Designing a minibinder against ATP synthase subunit delta

The target is the delta subunit of bacterial ATP synthase, which helps connect the enzyme's catalytic head to its peripheral stalk. The binder is a helical miniprotein of 65 residues. Every structure here is computed, and the effect of each substitution is inferred from how a prediction model rates the interface, with nothing measured.

Target sequence: MNHDLISSRYARAMMKAAAGDVRMAQRIARESALVNDQFLHGLSDVMANPIFSHTERRAVIARLCDDNKFLDVTRNLLVLLTERGRMQLFPDIFRLFRVELDRLMGRIMVSVISSHPLPADLVAEYRAKIQEHYGHSALIRQEVNPDLIGGVLIRVGNKLVDGSMEGSIRRFCDRLNLSL

Starting binder: MDKQTFFILKIAFDLAINEALKNPKSDKQRAQYEALKKEFEKIAEAPEDYSPQDIYELMYRIRQA

Co-folded model of the target and the binder:
Amino acid sequence: MNHDLISSRYARAMMKAAAGDVRMAQRIARESALVNDQFLHGLSDVMANPIFSHTERRAVIARLCDDNKFLDVTRNLLVLLTERGRMQLFPDIFRLFRVELDRLMGRIMVSVISSHPLPADLVAEYRAKIQEHYGHSALIRQEVNPDLIGGVLIRVGNKLVDGSMEGSIRRFCDRLNLSL
Amino acid sequence: MDKQTFFILKIAFDLAINEALKNPKSDKQRAQYEALKKEFEKIAEAPEDYSPQDIYELMYRIRQA
Repeated sequence: MNHDLISSRYARAMMKAAAGDVRMAQRIARESALVNDQFLHGLSDVMANPIFSHTERRAVIARLCDDNKFLDVTRNLLVLLTERGRMQLFPDIFRLFRVELDRLMGRIMVSVISSHPLPADLVAEYRAKIQEHYGHSALIRQEVNPDLIGGVLIRVGNKLVDGSMEGSIRRFCDRLNLSL
Repeated sequence: MDKQTFFILKIAFDLAINEALKNPKSDKQRAQYEALKKEFEKIAEAPEDYSPQDIYELMYRIRQA
């Protein structure tokens, strides 16, 4: 059986349950990381070692979920894997869920804010620099703000970045981060 | 062993020993279970002085009793 294929199906199901909600997907990732850490602290043995009964395995999973107040998505996956004897797949499921989360977060809205409309070739240059700096695909929206004091501002999510020359970008962003 | 590992294994041990004590086959078997429970209680007082293997051995002895 190809464990990556089966694990990928579980990871995609978890992401689908988050329904594109980045906050929920991030919460699921944090809960999954806690479970994955428990594999280093006895959980892998409880789930794999035949000395432990199915009832004991279920009890461990239920208590872990209850004590950490896991979301239903996380709890339901753990219960399902335990009932199917597939908990050994969990580290791979977690890894692939992280890949799915990175893809969800890698397409970001970027606003390029300037005091005057920018030529298209300059906008393309900003797109390239933004994508190089952040390592993600960018959806560019140009905004004009006549009140802007010099240069170009770039908004990525809730964070502002100075879009001028590379050195100026770092200095301006540092000043804005400190002000905010 | 660290506290997280002990917590995981305690859940499994407590379930196993309490089920075993519900209906022992003989006074000898009941005494064996009570002794195993006491051994676990010593581990619980200072888990840092023991290893997970110590608990696995207690689980095995429950099955063999």

The site spans target residues Asp37 to Asp67, where helical segments flank a loop bearing Ile51 and Phe52. It mixes nonpolar side chains with polar ones such as His41, Asp45, Glu56 and Arg63, and the binder faces it with helices 1 and 3. Both chains have an arginine at position 63, so ownership matters. Each candidate is built on the reference, the best design so far, and compared with it.

1. What happens when p.Gln4Asn and p.Thr5Gln in helix 1 are combined with p.Met59Leu in helix 3? The candidate ranks worse, and the starting design remains the reference. Binder Gln4 and Thr5 both hydrogen-bond to target His41, Thr5 through the histidine's backbone. Their replacements bond elsewhere, Asn4 to target Gln38 and Gln5 to target Asp45, while binder Tyr56 loses its own bond to Asp45. Leu59 keeps the contact with target Phe52 and adds Ile51. Letting go of His41 may be the cost, but no single substitution can be blamed.

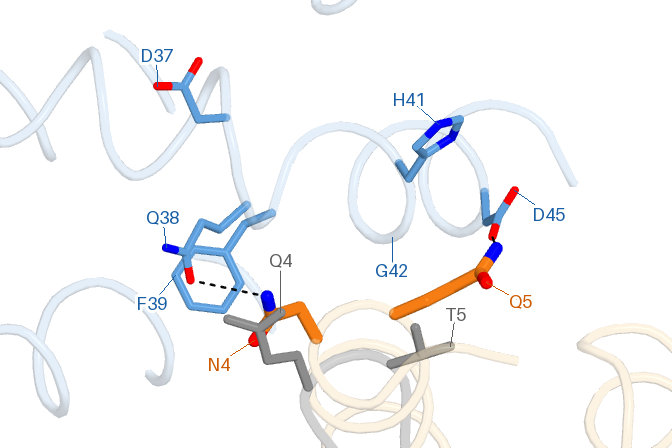
The p.Gln4Asn and p.Thr5Gln substitutions near target Gln38, His41 and Asp45, with old side chains in gray, new ones in orange and target residues in blue. Only one of the repeated predictions is pictured each time, with dashes for its possible hydrogen bonds; the text follows the consensus of the predictions, so the two can differ.

2. Does p.Lys3Gln, near the start of helix 1, make a difference? The ranking is essentially unchanged, so Lys3 stays. Neither side chain makes a lasting contact with the target, which probably explains why removing the positive charge matters so little.

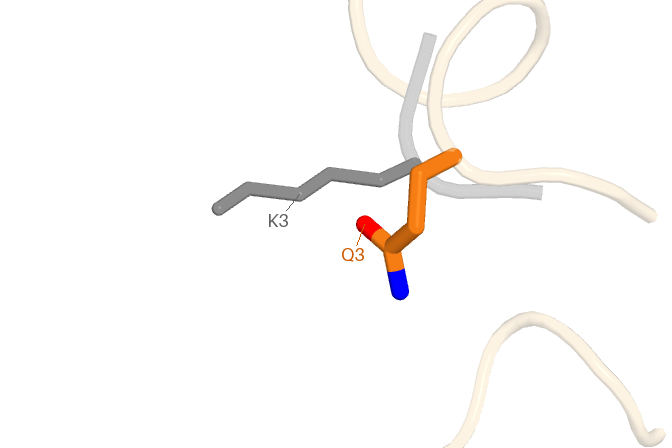
The p.Lys3Gln substitution, with no target residue near enough to be drawn.

3. How does the binder respond to p.Arg63Ile in helix 3? It is predicted to bind far worse, and the substitution is dropped. In the reference, binder Arg63 forms a salt bridge with target Glu56 and a hydrogen bond to the backbone of target Ile51. Isoleucine's short hydrocarbon side chain can do neither, and the model can no longer place the binder with confidence. The arginine appears to be an anchor.

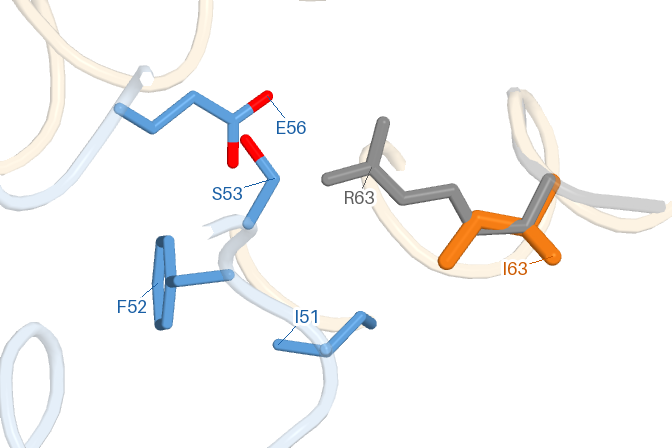
The p.Arg63Ile substitution beside target Ile51, Phe52, Ser53 and Glu56.

4. What does a longer side chain do in helix 1, with p.Ala16Met? This candidate ranks about level with the reference and is not kept. Ala16 only grazes target Glu56, whereas methionine reaches target Ile51 and Phe52. Other contacts shift in both directions: binder Ile8 gains target Gly42 and Leu43, for instance, but binder Leu9 loses Phe52 and Leu15 loses target Thr55. The gains and losses may simply cancel.

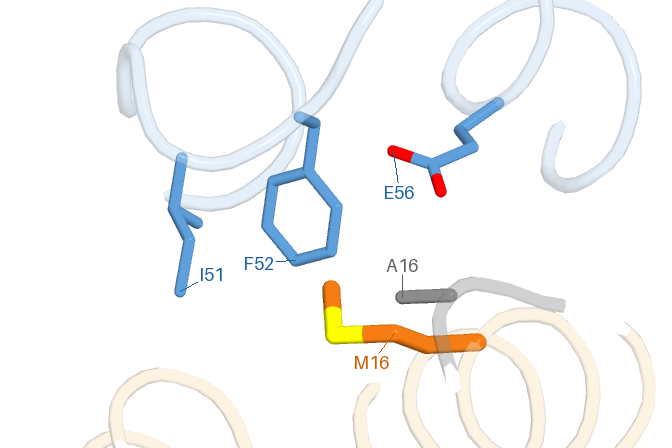
The p.Ala16Met substitution with target Ile51, Phe52 and Glu56.

5. What comes of removing a hydroxyl group from helix 3 with p.Tyr56Phe? The candidate ranks better and becomes the reference. Binder Tyr56 rests against target Asp45 and Phe52 and hydrogen-bonds to the aspartate. Phenylalanine gives up that bond but keeps both neighbors, while binder Ile8 gains target Gly42 and Leu9 slips away from Phe52. The ring seems to be the useful part. A hydrogen bond has to repay the cost of taking water away from both partners, and this one may not.

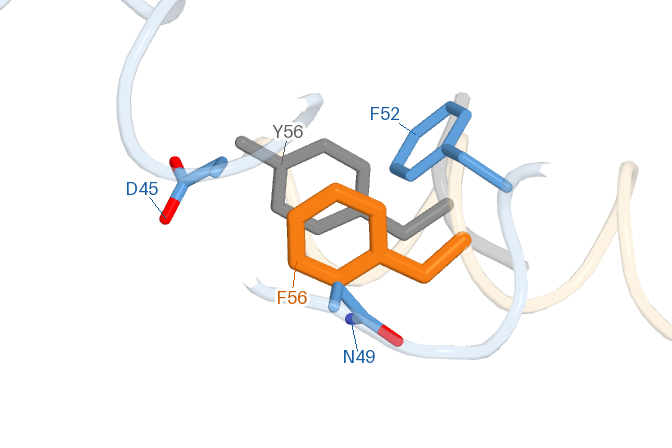
The p.Tyr56Phe substitution among target Asp45, Asn49 and Phe52.

6. How do p.Asp2Lys in the opening loop, p.Ile11Thr in helix 1 and p.Gln64Asn in helix 3 fare together? Predicted binding is better, and all three are carried forward. Lys2 hydrogen-bonds to target His41, as Asp2 does, and also lies against it, although binder Gln4 moves from His41 to target Gln38. Thr11 keeps isoleucine's contacts with target Val60 and Arg63, adds Ala59, and hydrogen-bonds to that arginine. Position 64 has no persistent partner before or after. Because the substitutions arrive together, the credit cannot be divided.

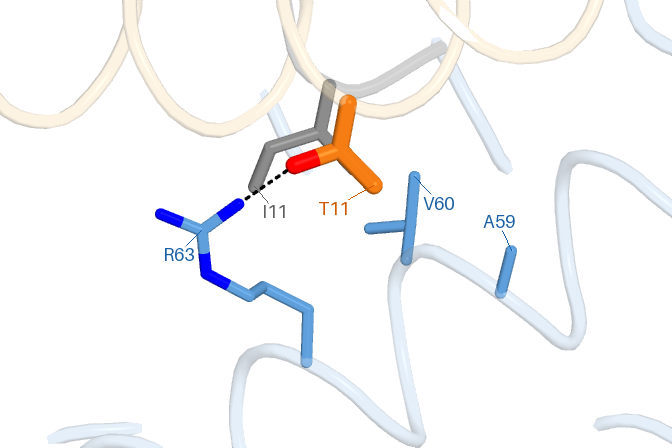
The p.Ile11Thr substitution facing target Ala59, Val60 and Arg63.

7. What is the effect of shortening a helix 1 side chain with p.Leu15Ala? The design ranks better, making this the new reference. Leu15 lies against target Thr55 and Glu56, and alanine touches only Glu56. Meanwhile binder Ala16 settles against Glu56, and binder Gln4 recovers its hydrogen bond to target His41. A plausible reading is that leucine is bulky for this polar spot, and that alanine, which also favors helices, lets helix 1 sit more comfortably.

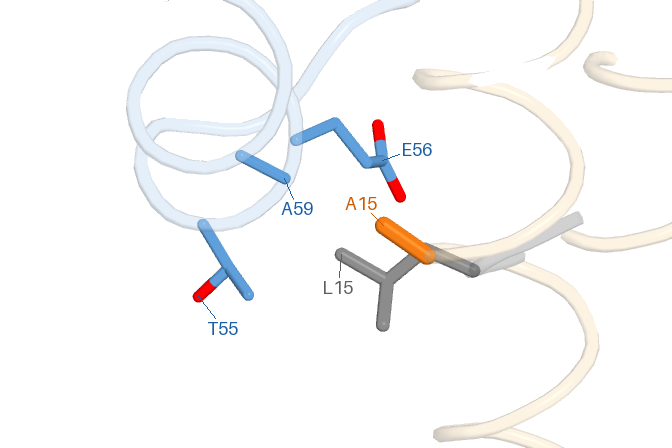
The p.Leu15Ala substitution next to target Thr55, Glu56 and Ala59.

8. What follows when p.Thr11Glu puts a negative charge in helix 1? Binding is predicted to be worse, and Thr11 is retained. Like threonine, glutamate touches target Val60 and Arg63, and it adds a salt bridge to that arginine. Binder Gln4 also gains a hydrogen bond to target Asp37. The added bonds do not explain the decline, but holding a carboxylate against nonpolar Val60 may cost more than the salt bridge returns.

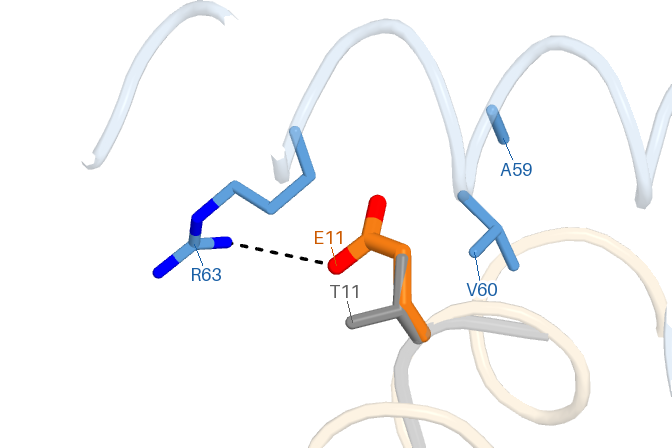
The p.Thr11Glu substitution with target Ala59, Val60 and Arg63.

9. Where do p.Phe7Asp and p.Leu9Val in helix 1, joined by p.Met59Lys in helix 3, leave the design? They leave it ranking far worse, and none is kept. Binder Phe7 lies along target Arg63, while Asp7 trades that packing for a backbone hydrogen bond. Val9 meets target Val46, which Leu9 only brushes. Lys59 stays against target Phe52, as methionine does, and adds a bond to the Ile51 backbone and a salt bridge to target Glu56. However, binder Gln4 and Thr5 both lose their hydrogen bonds to target His41. Replacing nonpolar side chains with charges could be responsible, though the individual effects are not separated.

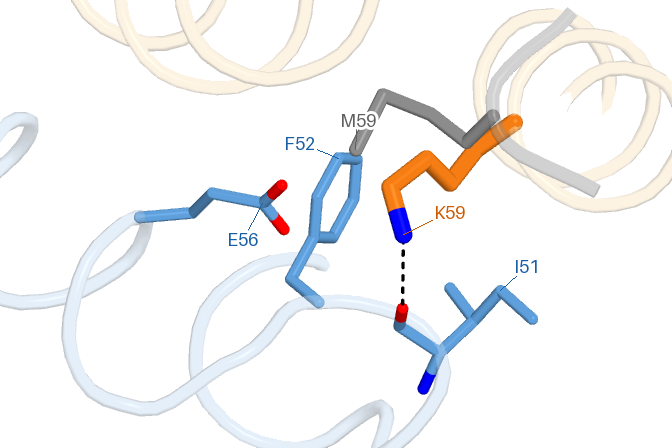
The p.Met59Lys substitution beside target Ile51, Phe52 and Glu56.

10. Does exchanging an acid for a hydrocarbon with p.Asp14Ile matter? The ranking hardly moves, and the reference stands. Although position 14 lies in helix 1, neither residue engages the target consistently, so even this sharp change in chemistry seems to pass unnoticed at the interface.

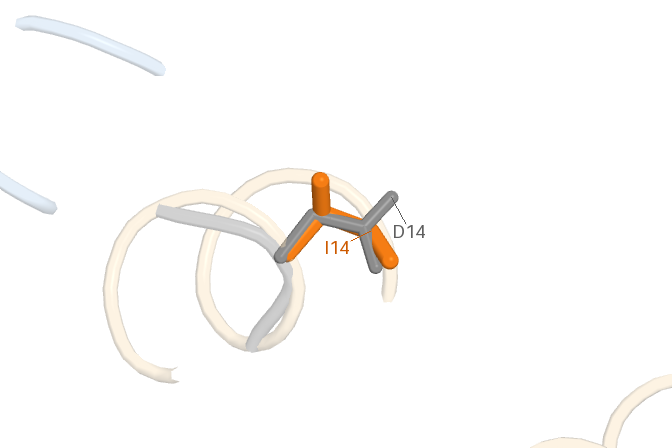
The p.Asp14Ile substitution, with no target residue close enough to show.

11. What about p.Glu19Asp, farther along helix 1? Predicted binding is much the same, so Glu19 remains. The substitution keeps the charge and shortens the side chain by one carbon, and neither version has a regular partner on the target.

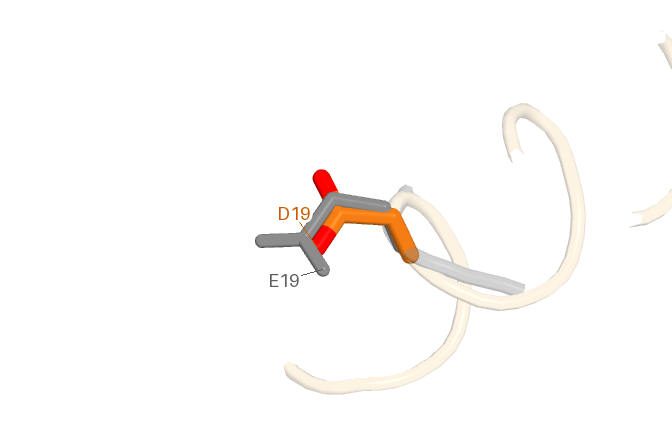
The p.Glu19Asp substitution, with no target residue within drawing range.

12. What happens when p.Thr11Ile restores the starting residue at this position? The candidate ranks about the same, and the reference keeps Thr11. Isoleucine touches target Val60 and Arg63, as threonine does, along with Ala59, while binder Ile8 exchanges target Leu43 for Leu64. Threonine's hydroxyl therefore looks dispensable in this background, which cautions against crediting it for the gain in candidate 6. Both residues are uncharged and branch close to the backbone, features that glutamate lacks and that may suit Val60.

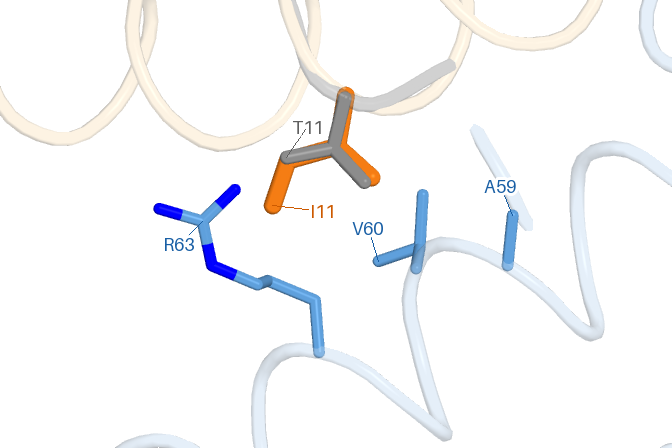
The p.Thr11Ile substitution against target Ala59, Val60 and Arg63.

13. Does removing a methyl group with p.Thr5Ser change anything? There is no appreciable shift in rank, and Thr5 stays. Serine preserves both the contact with target His41 and the hydrogen bond to its backbone. A small hydroxyl-bearing side chain appears to be enough at this end of helix 1.

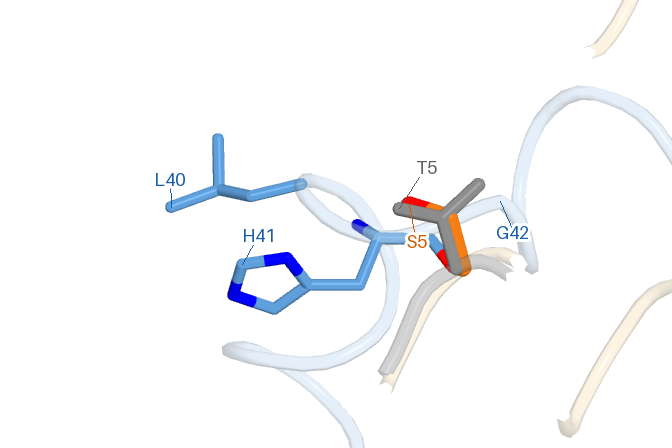
The p.Thr5Ser substitution near target Leu40, His41 and Gly42.

14. How does helix 1 take p.Ala16Pro? The candidate is predicted to bind far worse and is set aside. Binder Ala16 rests against target Glu56, but with proline the model finds no reliable arrangement of the complex. Since the larger methionine is tolerated here in an earlier reference, size is an unlikely cause. Proline lacks the amide hydrogen needed for helical hydrogen bonding, so it probably distorts the helix.

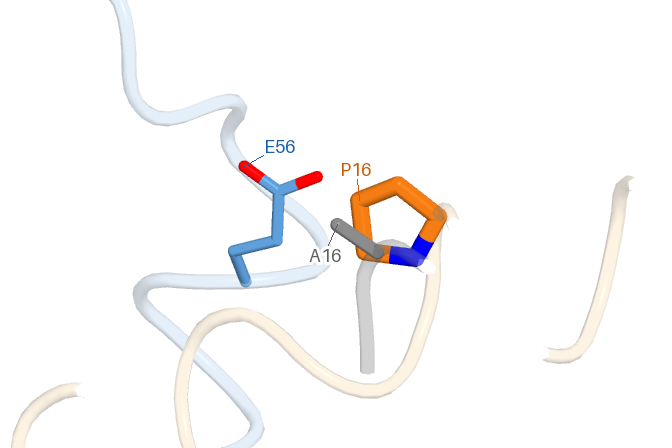
The p.Ala16Pro variant laid onto the reference pose, beside target Glu56.

15. What results from combining p.Ile8Asp, p.Leu9Lys and p.Ala16Gly, all in helix 1? The design ranks far worse, and the reference is unchanged. Binder Ile8 normally nestles against target Gln38, Gly42 and Leu43, Leu9 skims target Val46 and Phe52, and Ala16 meets target Glu56. The variant yields no trustworthy placement, so its contacts cannot be read. Charges on this largely nonpolar face and a helix-weakening glycine could each contribute.

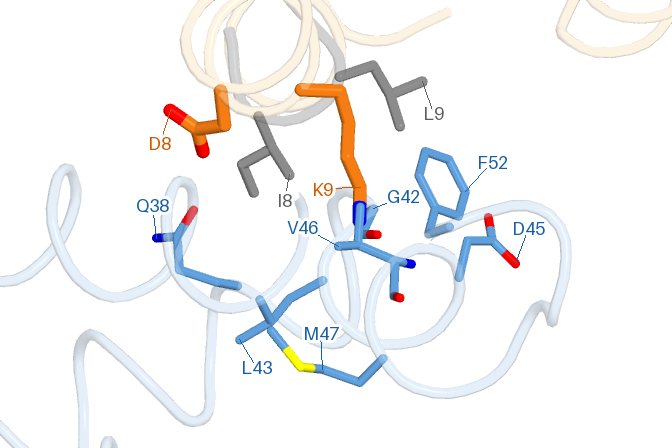
The p.Ile8Asp and p.Leu9Lys substitutions laid onto the reference pose, near target Gln38, Gly42, Leu43, Val46 and Phe52.

The best design overall is candidate 7, carrying p.Asp2Lys, p.Ile11Thr, p.Leu15Ala, p.Tyr56Phe and p.Gln64Asn. It ranks far better than the start, and its interface is predicted with confidence.

Final binder: MKKQTFFILKTAFDAAINEALKNPKSDKQRAQYEALKKEFEKIAEAPEDYSPQDIFELMYRIRNA

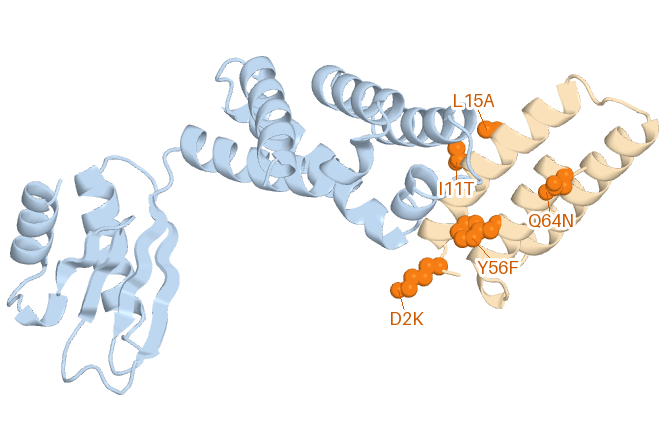
The whole final complex, with the target in pale blue, the binder in pale orange and side chains that differ from the start as orange spheres.

So what does this target want from a binder? On helix 3, the predictions favor arginine at binder position 63, reaching target Glu56 and the Ile51 backbone, and phenylalanine over tyrosine at 56, beside target Asp45 and Phe52. Binder Met59 and Tyr60 complete the cover over target Phe52 and Ile51, though neither is tested alone.

On helix 1, the favored design holds target His41 with Gln4 and a small hydroxyl side chain at 5. It sets Phe7 along target Arg63, Ile8 against target Gly42 and Leu43, and Ala12 against target Phe52, all without individual tests. The predictions prefer threonine or isoleucine at 11, facing target Val60, and alanine over leucine at 15, facing target Glu56. Binder positions 3, 14 and 19 are indifferent to the substitutions tried.

The predictions argue against replacing binder Arg63 with a hydrocarbon, or placing proline at 16 or glutamate at 11. Less certainly, they discourage charges at 7, 8, 9 and 59. At this site, an extra hydrogen bond or salt bridge is no guarantee of better predicted binding.